Designing a nanobody against a 2Fe-2S ferredoxin-type protein

The target is a 2Fe-2S ferredoxin-type domain-containing protein from Parachlamydiaceae.

Target sequence: MPSLISLRNKKIYHIKQGLELLKAYQLNCSLPFRFGCTKGLCAVCAIKVVKGMENLSKKTQEETATLTTKRLDANYRLACQCAIFGEVVID

Starting nanobody, numbered sequentially along the chain: QVQLVESGGGLVQAGGSLRLSCAVSGRSISDYYYGWFRQAPGKEREFVAGIIWSIGATYVADSAKGRFTISRDNAKNSVYLQMDSLKPEDTALYYCAAGDYRRIHDLDSADEFDYWGQGTQVTVSS

Backbone model:
């Protein structure tokens, strides 16, 4: 079972494999995410990935454009555009 | 389950360095979260640093951040605590601990750790 490790919150969250992070948050609002547009057009849901980027779904076209526009480096993802498949560490 | 044996403690001058080792044996070593805790006389046990073996992710307590580094060596089945810029207040008995990574929820709570070593003494003289 994939785990999301939040270094800031000092917590480990266990999430069903392949679940979208937006849906995971809807099932457990204690997850360390914030959501705005949910369409990859804003950066409210931006998370910094420390390890396990390969365990998230590929960046969407909208996500890539928004990250570029907001000048967020390659270590950032938009949580609303992610599904999780293995261990991921965020800060 | 795992067994943990600490070593590397000793007497050191303030400003000096020490490296603690935790030799890990047993089954499923990679399934555990490993932590270093310390306890000075008359004080409560305090989290120092932790490492998730399988992915190498680390977390260091604020009191040790910038001075202590936790690591592991897959070939030697060992967890290390590198302690730099040591201060007299770092004097304590240091413990290595392990908890099942799949069951823990808090990274710095001693209650999450099921297996403990015997401890190794670190004494920092002023």
């Amino acid at each position: 079972m994939p785990s999301l490790i939040s270094l800031r919150n000092k917590k480990i969250y266990h999430i069903k494999q392949g679940l979208e992070l937006l849906k995971a948050y809807q099932l457990n609002c204690s997850l360390p995410f914030r959501f705005g547009c949910t369409k990859g057009l804003c950066a409210v849901c931006a998370i910094k990935v420390v390890k396990g980027m390969e365990n998230l779904s590929k960046k969407t076209q909208e996500e890539t454009a928004t990250l570029t526009t907001k000048r967020l480096d390659a270590n950032y993802r938009l949580a609303c555009q992610c599904a999780i498949f293995g261990e991921v560490v965020i800060d | 389950q795992v067994q943990l044996v600490e070593s590397g403690g000793g007497l050191v001058q303030a400003g000096g360095s020490l490296r603690l080792s935790c030799a890990v044996s047993g089954r499923s070593i990679s399934d555990y979260y490993y932590g270093w805790f310390r306890q000075a006389p008359g004080k409560e046990r305090e989290f120092v640093a932790g490492i998730i073996w399988s992915i190498g992710a680390t977390y260091v307590a604020d009191s040790a951040k910038g001075r202590f580094t936790i690591s592991r060596d897959n070939a030697k089945n060992s967890v290390y605590l590198q302690m730099d810029s040591l201060k007299p207040e770092d004097t304590a008995l240091y413990y290595c601990a392990a908890g099942d990574y799949r069951r823990i929820h808090d990274l710095d709570s001693a209650d999450e750790f099921d297996y403990w070593g015997q401890g190794t003494q670190v004494t920092v003289s002023s």

All structures and binding outcomes here are computed predictions, not measurements.

The first mutant has leucine in place of Ile104, in the binder's CDR3 loop. The isoleucine rests against target Ile12, and its backbone hydrogen-bonds to target His14. Predicted binding is about the same, so the starting sequence remains the working design, the best so far and the base for each new mutant. Leucine keeps the backbone bond but loses the packing, which suggests that this packing contributes little.

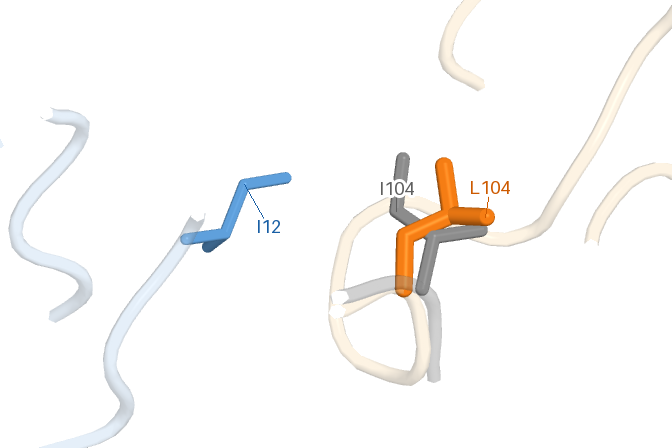
Leucine in place of Ile104 near target Ile12, with the old side chain in gray, the new one in orange and the target in blue. Throughout, dashed lines are the polar contacts of just the one model drawn; the text follows the consensus of the predictions, so the two can differ.

Next comes arginine in place of Asp100, a CDR3 residue with no lasting contact with the target. The modelled interaction hardly changes, and Asp100 stays. The arginine finds no steady partner either. Binder Arg102 gains a hydrogen bond to the backbone of target Met1, apparently to little effect.

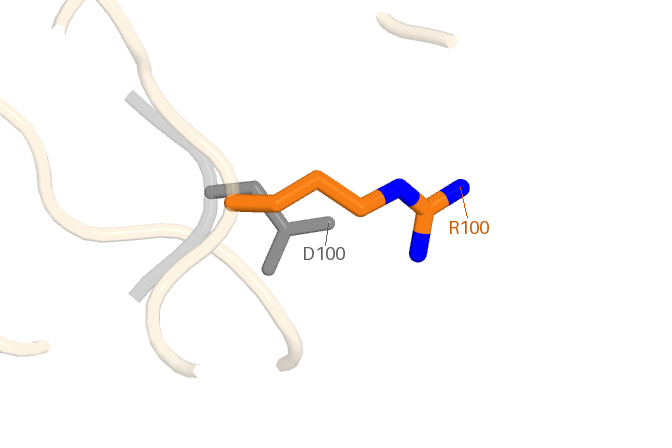
Arginine in place of Asp100, with no target residue near enough to be drawn.

In CDR2, histidine goes in place of Thr58, which only grazes target Leu7. This is expected neither to help nor to hurt, and it is not kept. Histidine brushes Leu7 just as lightly. Elsewhere, binder Asp108 loses its salt bridge to target Lys10, hinting that the bridge is dispensable.

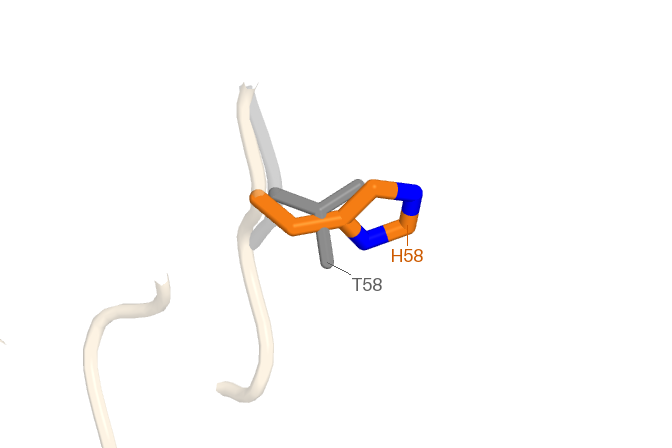
Histidine in place of Thr58, with no target residue close enough to show.

Two mutations now come together: valine in place of Ala57 in CDR2, and serine in place of Asp106 in CDR3. The alanine lies against target Val89, and the aspartate forms a salt bridge with target Lys11. The pair is predicted to improve binding, and both enter the working design. Val57 still meets Val89, while Ser106 gives up the bridge and only skims target Lys10. A larger hydrophobic group may cover Val89 better, but neither mutation is tested alone, so the credit cannot be assigned.

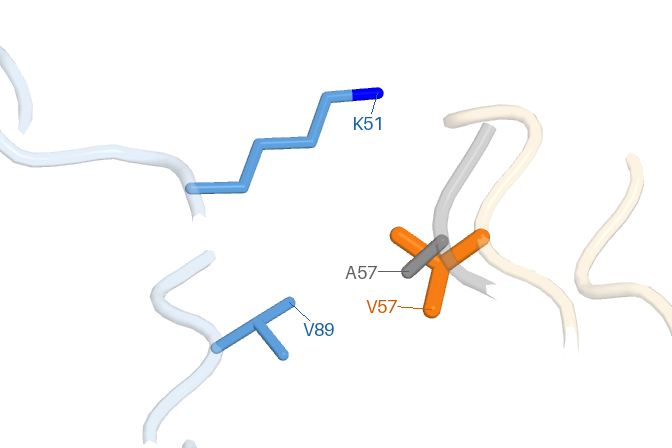
Valine in place of Ala57, with target Lys51 and Val89.

Alanine in place of Arg103 removes a long, charged CDR3 side chain at a position in faint contact with target His14. Predicted binding holds steady, and the working design keeps its arginine. The faint contact persists with alanine, so the side chain probably does little for the interface.

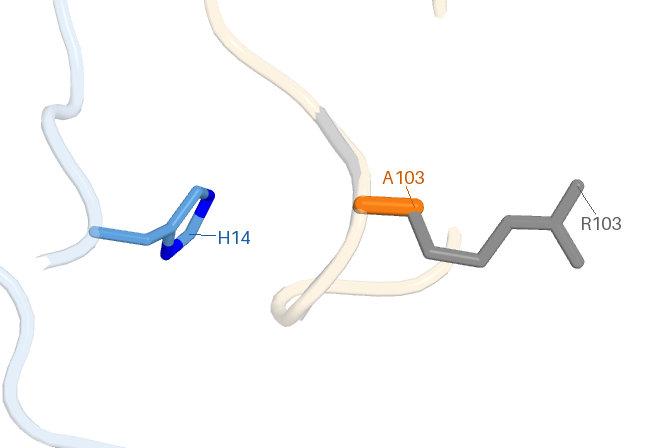
Alanine in place of Arg103, beside target His14.

The next mutant has phenylalanine in place of Tyr101 in CDR3. The tyrosine hydrogen-bonds to target Ser3 and Glu87 and leans on Ile12 and Glu87. The modelled interaction gets stronger, and Phe101 is carried forward. Its ring sits against target Ser3, Ile5 and Ile12, and binder Leu107 now reaches Ile5 too. A likely explanation is that a ring without a hydroxyl settles better onto the isoleucines. Hydrogen bonds need not be a net gain, because polar groups must give up water to form them.

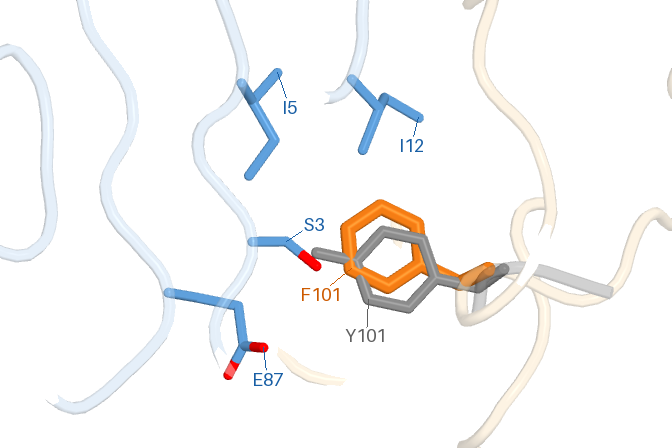
Phenylalanine in place of Tyr101, among target Ser3, Ile5, Ile12 and Glu87.

Asparagine is then tried in place of His105, a CDR3 residue whose backbone hydrogen-bonds to the backbone of target Ile12. The prediction is essentially unchanged, so His105 remains. Asparagine makes the same bond, as is reasonable for a contact that uses no side-chain atoms.

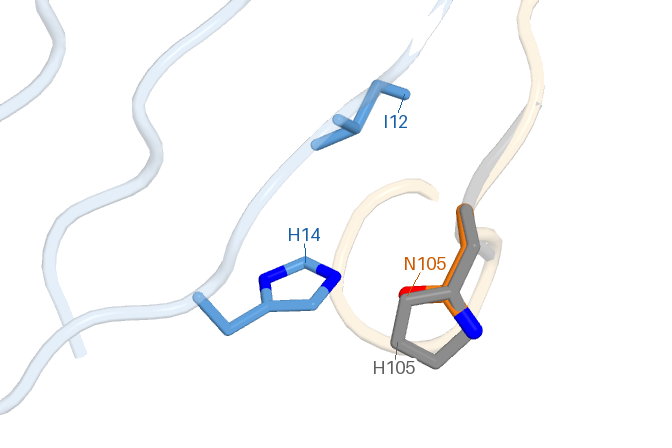
Asparagine in place of His105, with target Ile12 and His14.

Another mutant combines valine in place of His105 with methionine in place of Ser106. The histidine makes the backbone bond just described, and the serine lightly touches target Lys10 and Ile12. Together they are predicted to impair binding severely, and both are dropped. Val105 preserves the backbone bond and Met106 lies along target Lys11, but binder Leu107 loses contact with target Ile5. The loop may have shifted, though either mutation could be responsible.

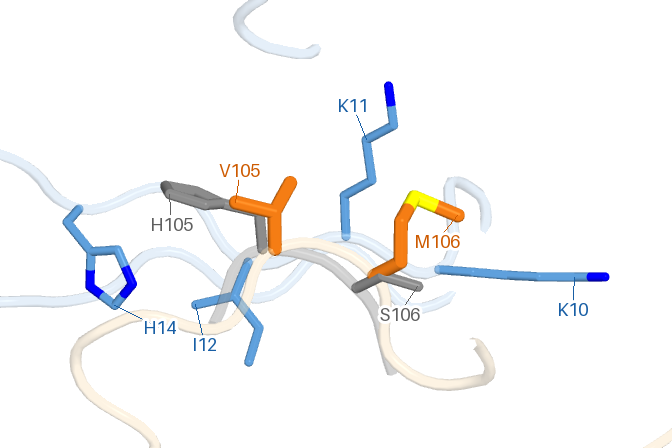
Valine in place of His105 and methionine in place of Ser106, with target Lys10, Lys11, Ile12 and His14.

Back in CDR2, lysine goes in place of Ser54, which has no consistent partner on the target. The mutation is expected to help, and it joins the working design. The lysine has no consistent partner either, so the contacts do not explain the gain.

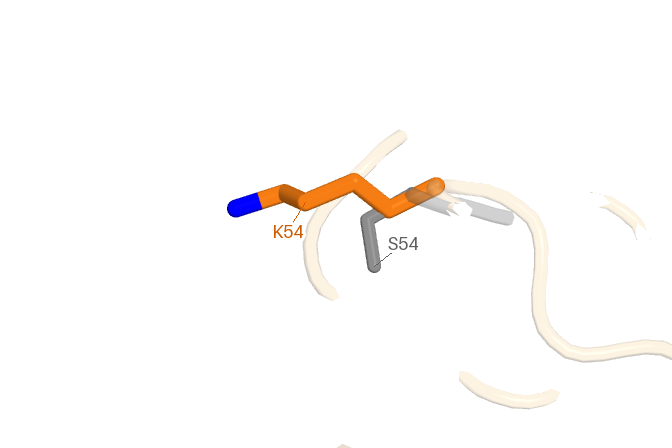
Lysine in place of Ser54, with no target residue within drawing range.

Now consider arginine in place of Tyr59, a CDR2 residue that rests on target Lys10. The modelled interaction gets much weaker, and the tyrosine stays. Arginine contacts target Leu7 and Lys10, but it brings its positive charge close to that of the lysine. Repulsion between them is the likely cost.

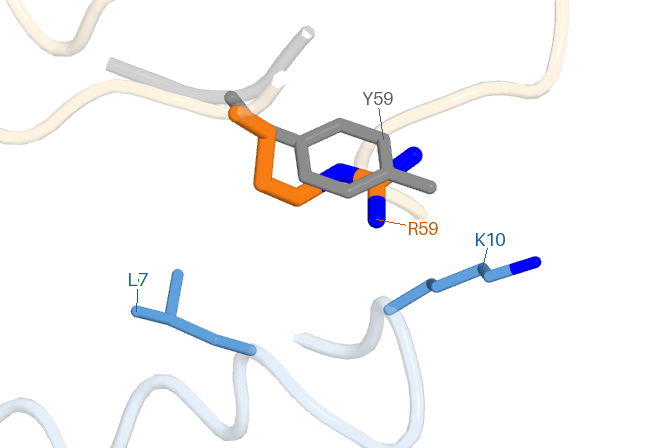
Arginine in place of Tyr59, near target Leu7 and Lys10.

The next mutant carries glutamine in place of Ile55 in CDR2 and asparagine in place of Arg102 in CDR3. Both old residues make backbone hydrogen bonds, Ile55 to target Lys51 and Arg102 to target His14. The combination is expected to hurt badly and is set aside. Gln55 keeps its bond and adds packing and a hydrogen bond with target Glu87, whereas Asn102 is left barely in reach of His14. The lost His14 bond may be to blame, or the polar side chain at position 55; this mutant cannot separate them.

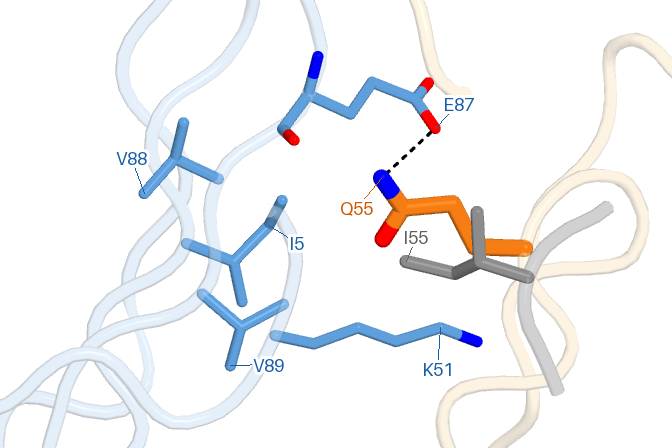
Glutamine in place of Ile55, with target Ile5, Lys51, Glu87, Val88 and Val89.

Tyrosine in place of Phe101 returns the hydroxyl to a ring that lies against target Ser3, Ile5 and Ile12. This is predicted to impair binding, so Phe101 is retained. Tyrosine regains its hydrogen bond and packing with target Glu87 but loses Ile5. The exchange has now been made in both directions, and both suggest that hydrophobic contact is worth more here than the polar bond.

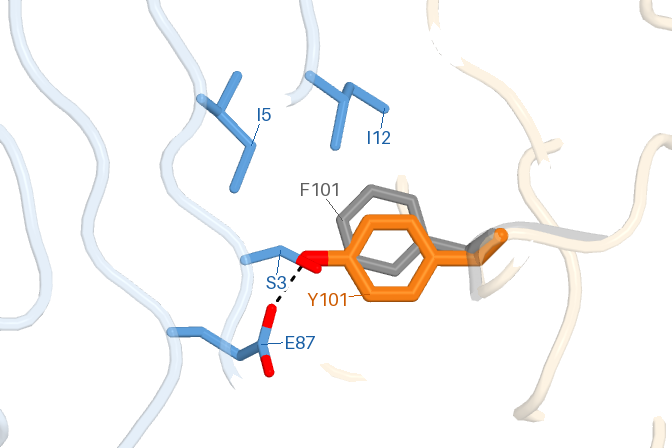
Tyrosine in place of Phe101, among target Ser3, Ile5, Ile12 and Glu87.

Leucine in place of Tyr59 swaps the ring that rests on target Lys10 for an aliphatic side chain. The modelled interaction is about as strong as before, and the working design is unchanged. Leucine also rests on Lys10, while binder Leu107 trades contact with target Ile5 for Lys11. Taken with the arginine result, this suggests that position 59 needs an uncharged surface for the lysine more than it needs a ring.

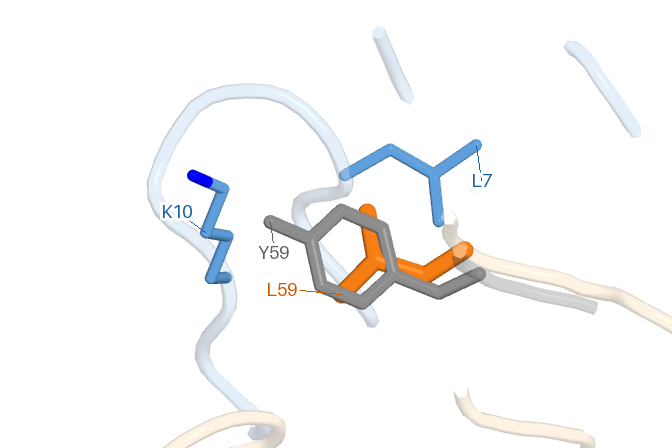
Leucine in place of Tyr59, near target Leu7 and Lys10.

In CDR3, phenylalanine goes in place of Leu107. The leucine nestles among target Ile5, Lys10 and Ile12, and its backbone hydrogen-bonds to that of Lys10. Predicted binding falls sharply, and the mutation is discarded. The ring touches the same residues and adds target Leu7, but the backbone bond disappears and binder Val57 leaves target Val89. The bulkier side chain probably holds the loop away from the target strand.

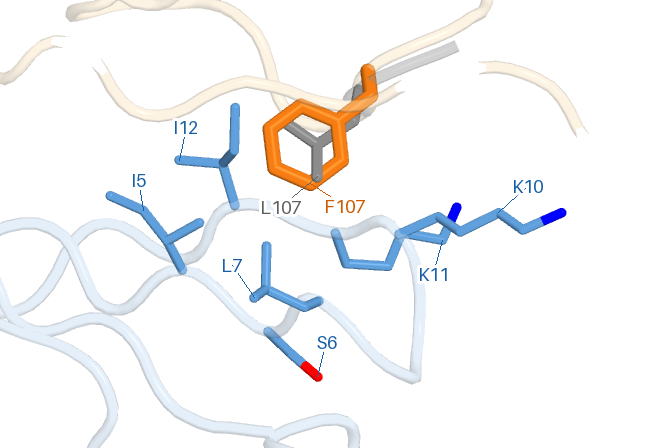
Phenylalanine in place of Leu107, with target Ile5, Leu7, Lys10 and Ile12 among the residues shown.

Tyrosine in place of Leu107 alters the same site among target Ile5, Lys10 and Ile12. It is expected to hurt greatly, so the leucine stays. No reliable bound arrangement emerges, leaving no contacts to interpret. Excess bulk is a plausible cause, by analogy with phenylalanine.

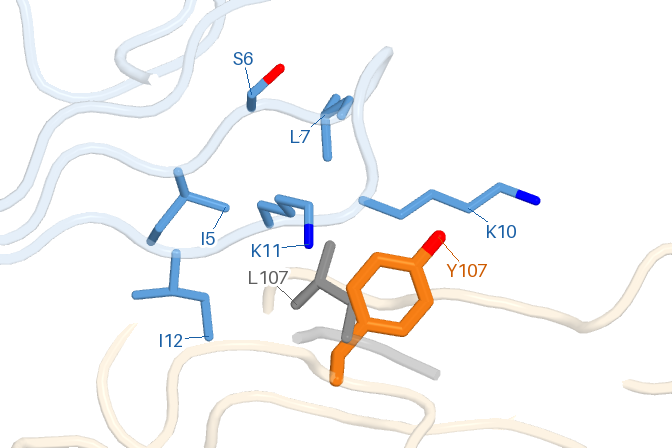
Tyrosine in place of Leu107, with target residues including Ile5, Lys10 and Ile12.

Aspartate in place of Gly56 adds a side chain at a CDR2 position that makes no stable contact with the target. The modelled interaction gets stronger, and Asp56 becomes part of the working design. It just reaches target Lys51. Attraction between opposite charges may contribute, although the contact is slight and no salt bridge is seen.

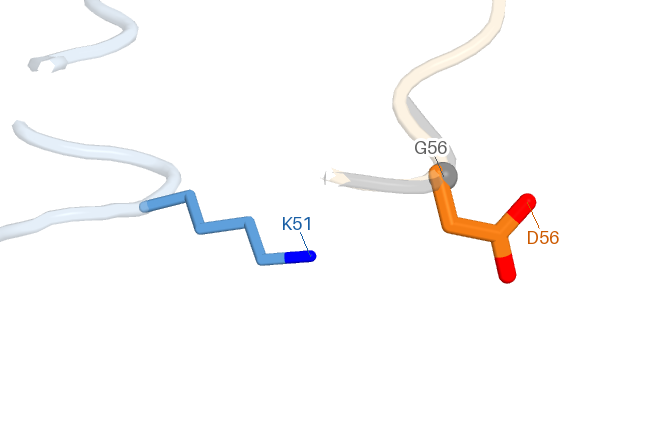
Aspartate in place of Gly56, beside target Lys51.

With Asp56 present, phenylalanine is again put in place of Leu107, which still contacts target Ile5, Lys10 and Ile12 and bonds to the Lys10 backbone. The mutation is predicted to impair binding, though less severely than before, and is not adopted. The ring again adds target Leu7 and loses the backbone bond. Binder Tyr59 gains a hydrogen bond to Lys10, while binder Asp108 stops packing against it. The backbone bond is lost in both settings, which makes it a likely common cause.

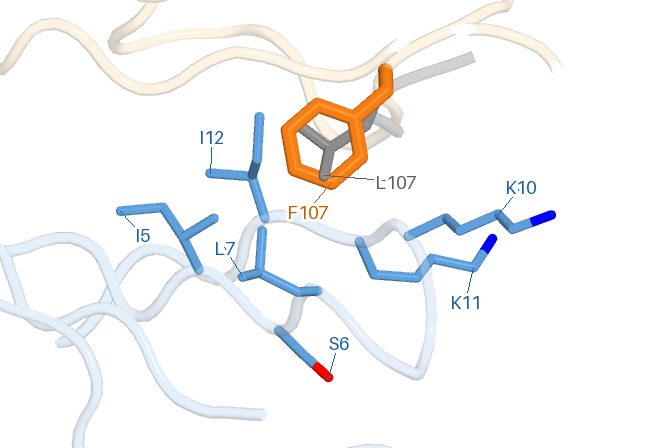
Phenylalanine in place of Leu107, shown with target residues including Ile5, Leu7, Lys10 and Ile12.

Arginine in place of Leu107 puts a long, flexible side chain where leucine meets target Ile5, Lys10 and Ile12. The modelled interaction gets far weaker, and Leu107 is kept. The binder cannot be placed on the target with confidence, so any reason is conjecture, but a large positive group would seem poorly suited to a site lined by isoleucines and a lysine.

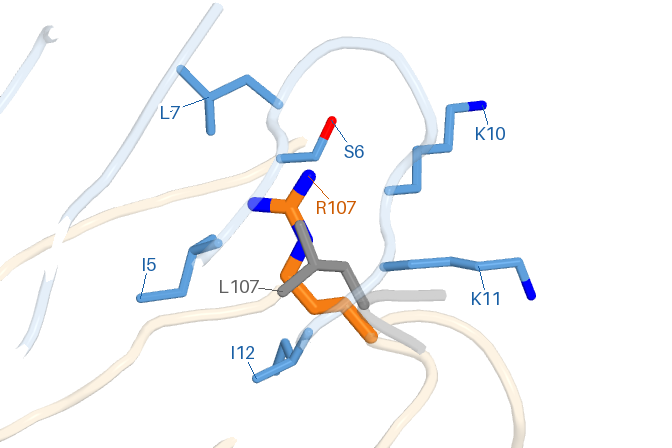
Arginine in place of Leu107, with target residues including Ile5, Lys10 and Ile12.

The best design overall carries lysine in place of Ser54, aspartate in place of Gly56, valine in place of Ala57, phenylalanine in place of Tyr101 and serine in place of Asp106. Its predicted binding is far better than that of the starting nanobody, and its interface is modelled with confidence.

Final sequence: QVQLVESGGGLVQAGGSLRLSCAVSGRSISDYYYGWFRQAPGKEREFVAGIIWKIDVTYVADSAKGRFTISRDNAKNSVYLQMDSLKPEDTALYYCAAGDFRRIHSLDSADEFDYWGQGTQVTVSS

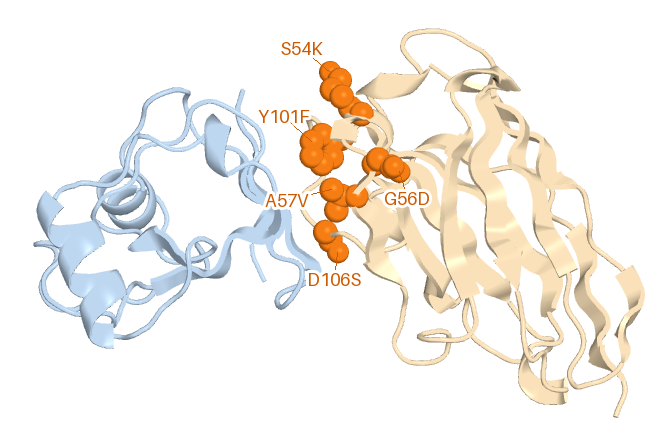
The whole final complex, with the target in pale blue, the binder in pale orange and the side chains that differ from the start as orange spheres.

Against this target, the predictions favor a CDR3 that hydrogen-bonds through its backbone along the target strand from Lys10 to His14: binder Leu107 to Lys10, His105 to Ile12, and Arg102 and Ile104 to His14. Beside these bonds, they favor well-fitted hydrophobic side chains over target Ile5 and Ile12. That means phenylalanine over tyrosine at position 101, and leucine at 107, where both aromatic rings and arginine are expected to hurt. The single mutations tried at binder positions 58, 100, 103, 104 and 105 make little predicted difference.

In CDR2, the favored design sets Ile52, which is never varied, against target Ile5, and Val57, which arrives together with Ser106, against target Val89. Position 59 is best served by an uncharged side chain, tyrosine or leucine, against target Lys10. Aspartate at 56, near target Lys51, and lysine at 54 are also favored, the latter for no evident reason. The predictions argue against positive charge next to target Lys10, extra bulk at binder position 107, and the binder pairs Val105 with Met106 and Gln55 with Asn102.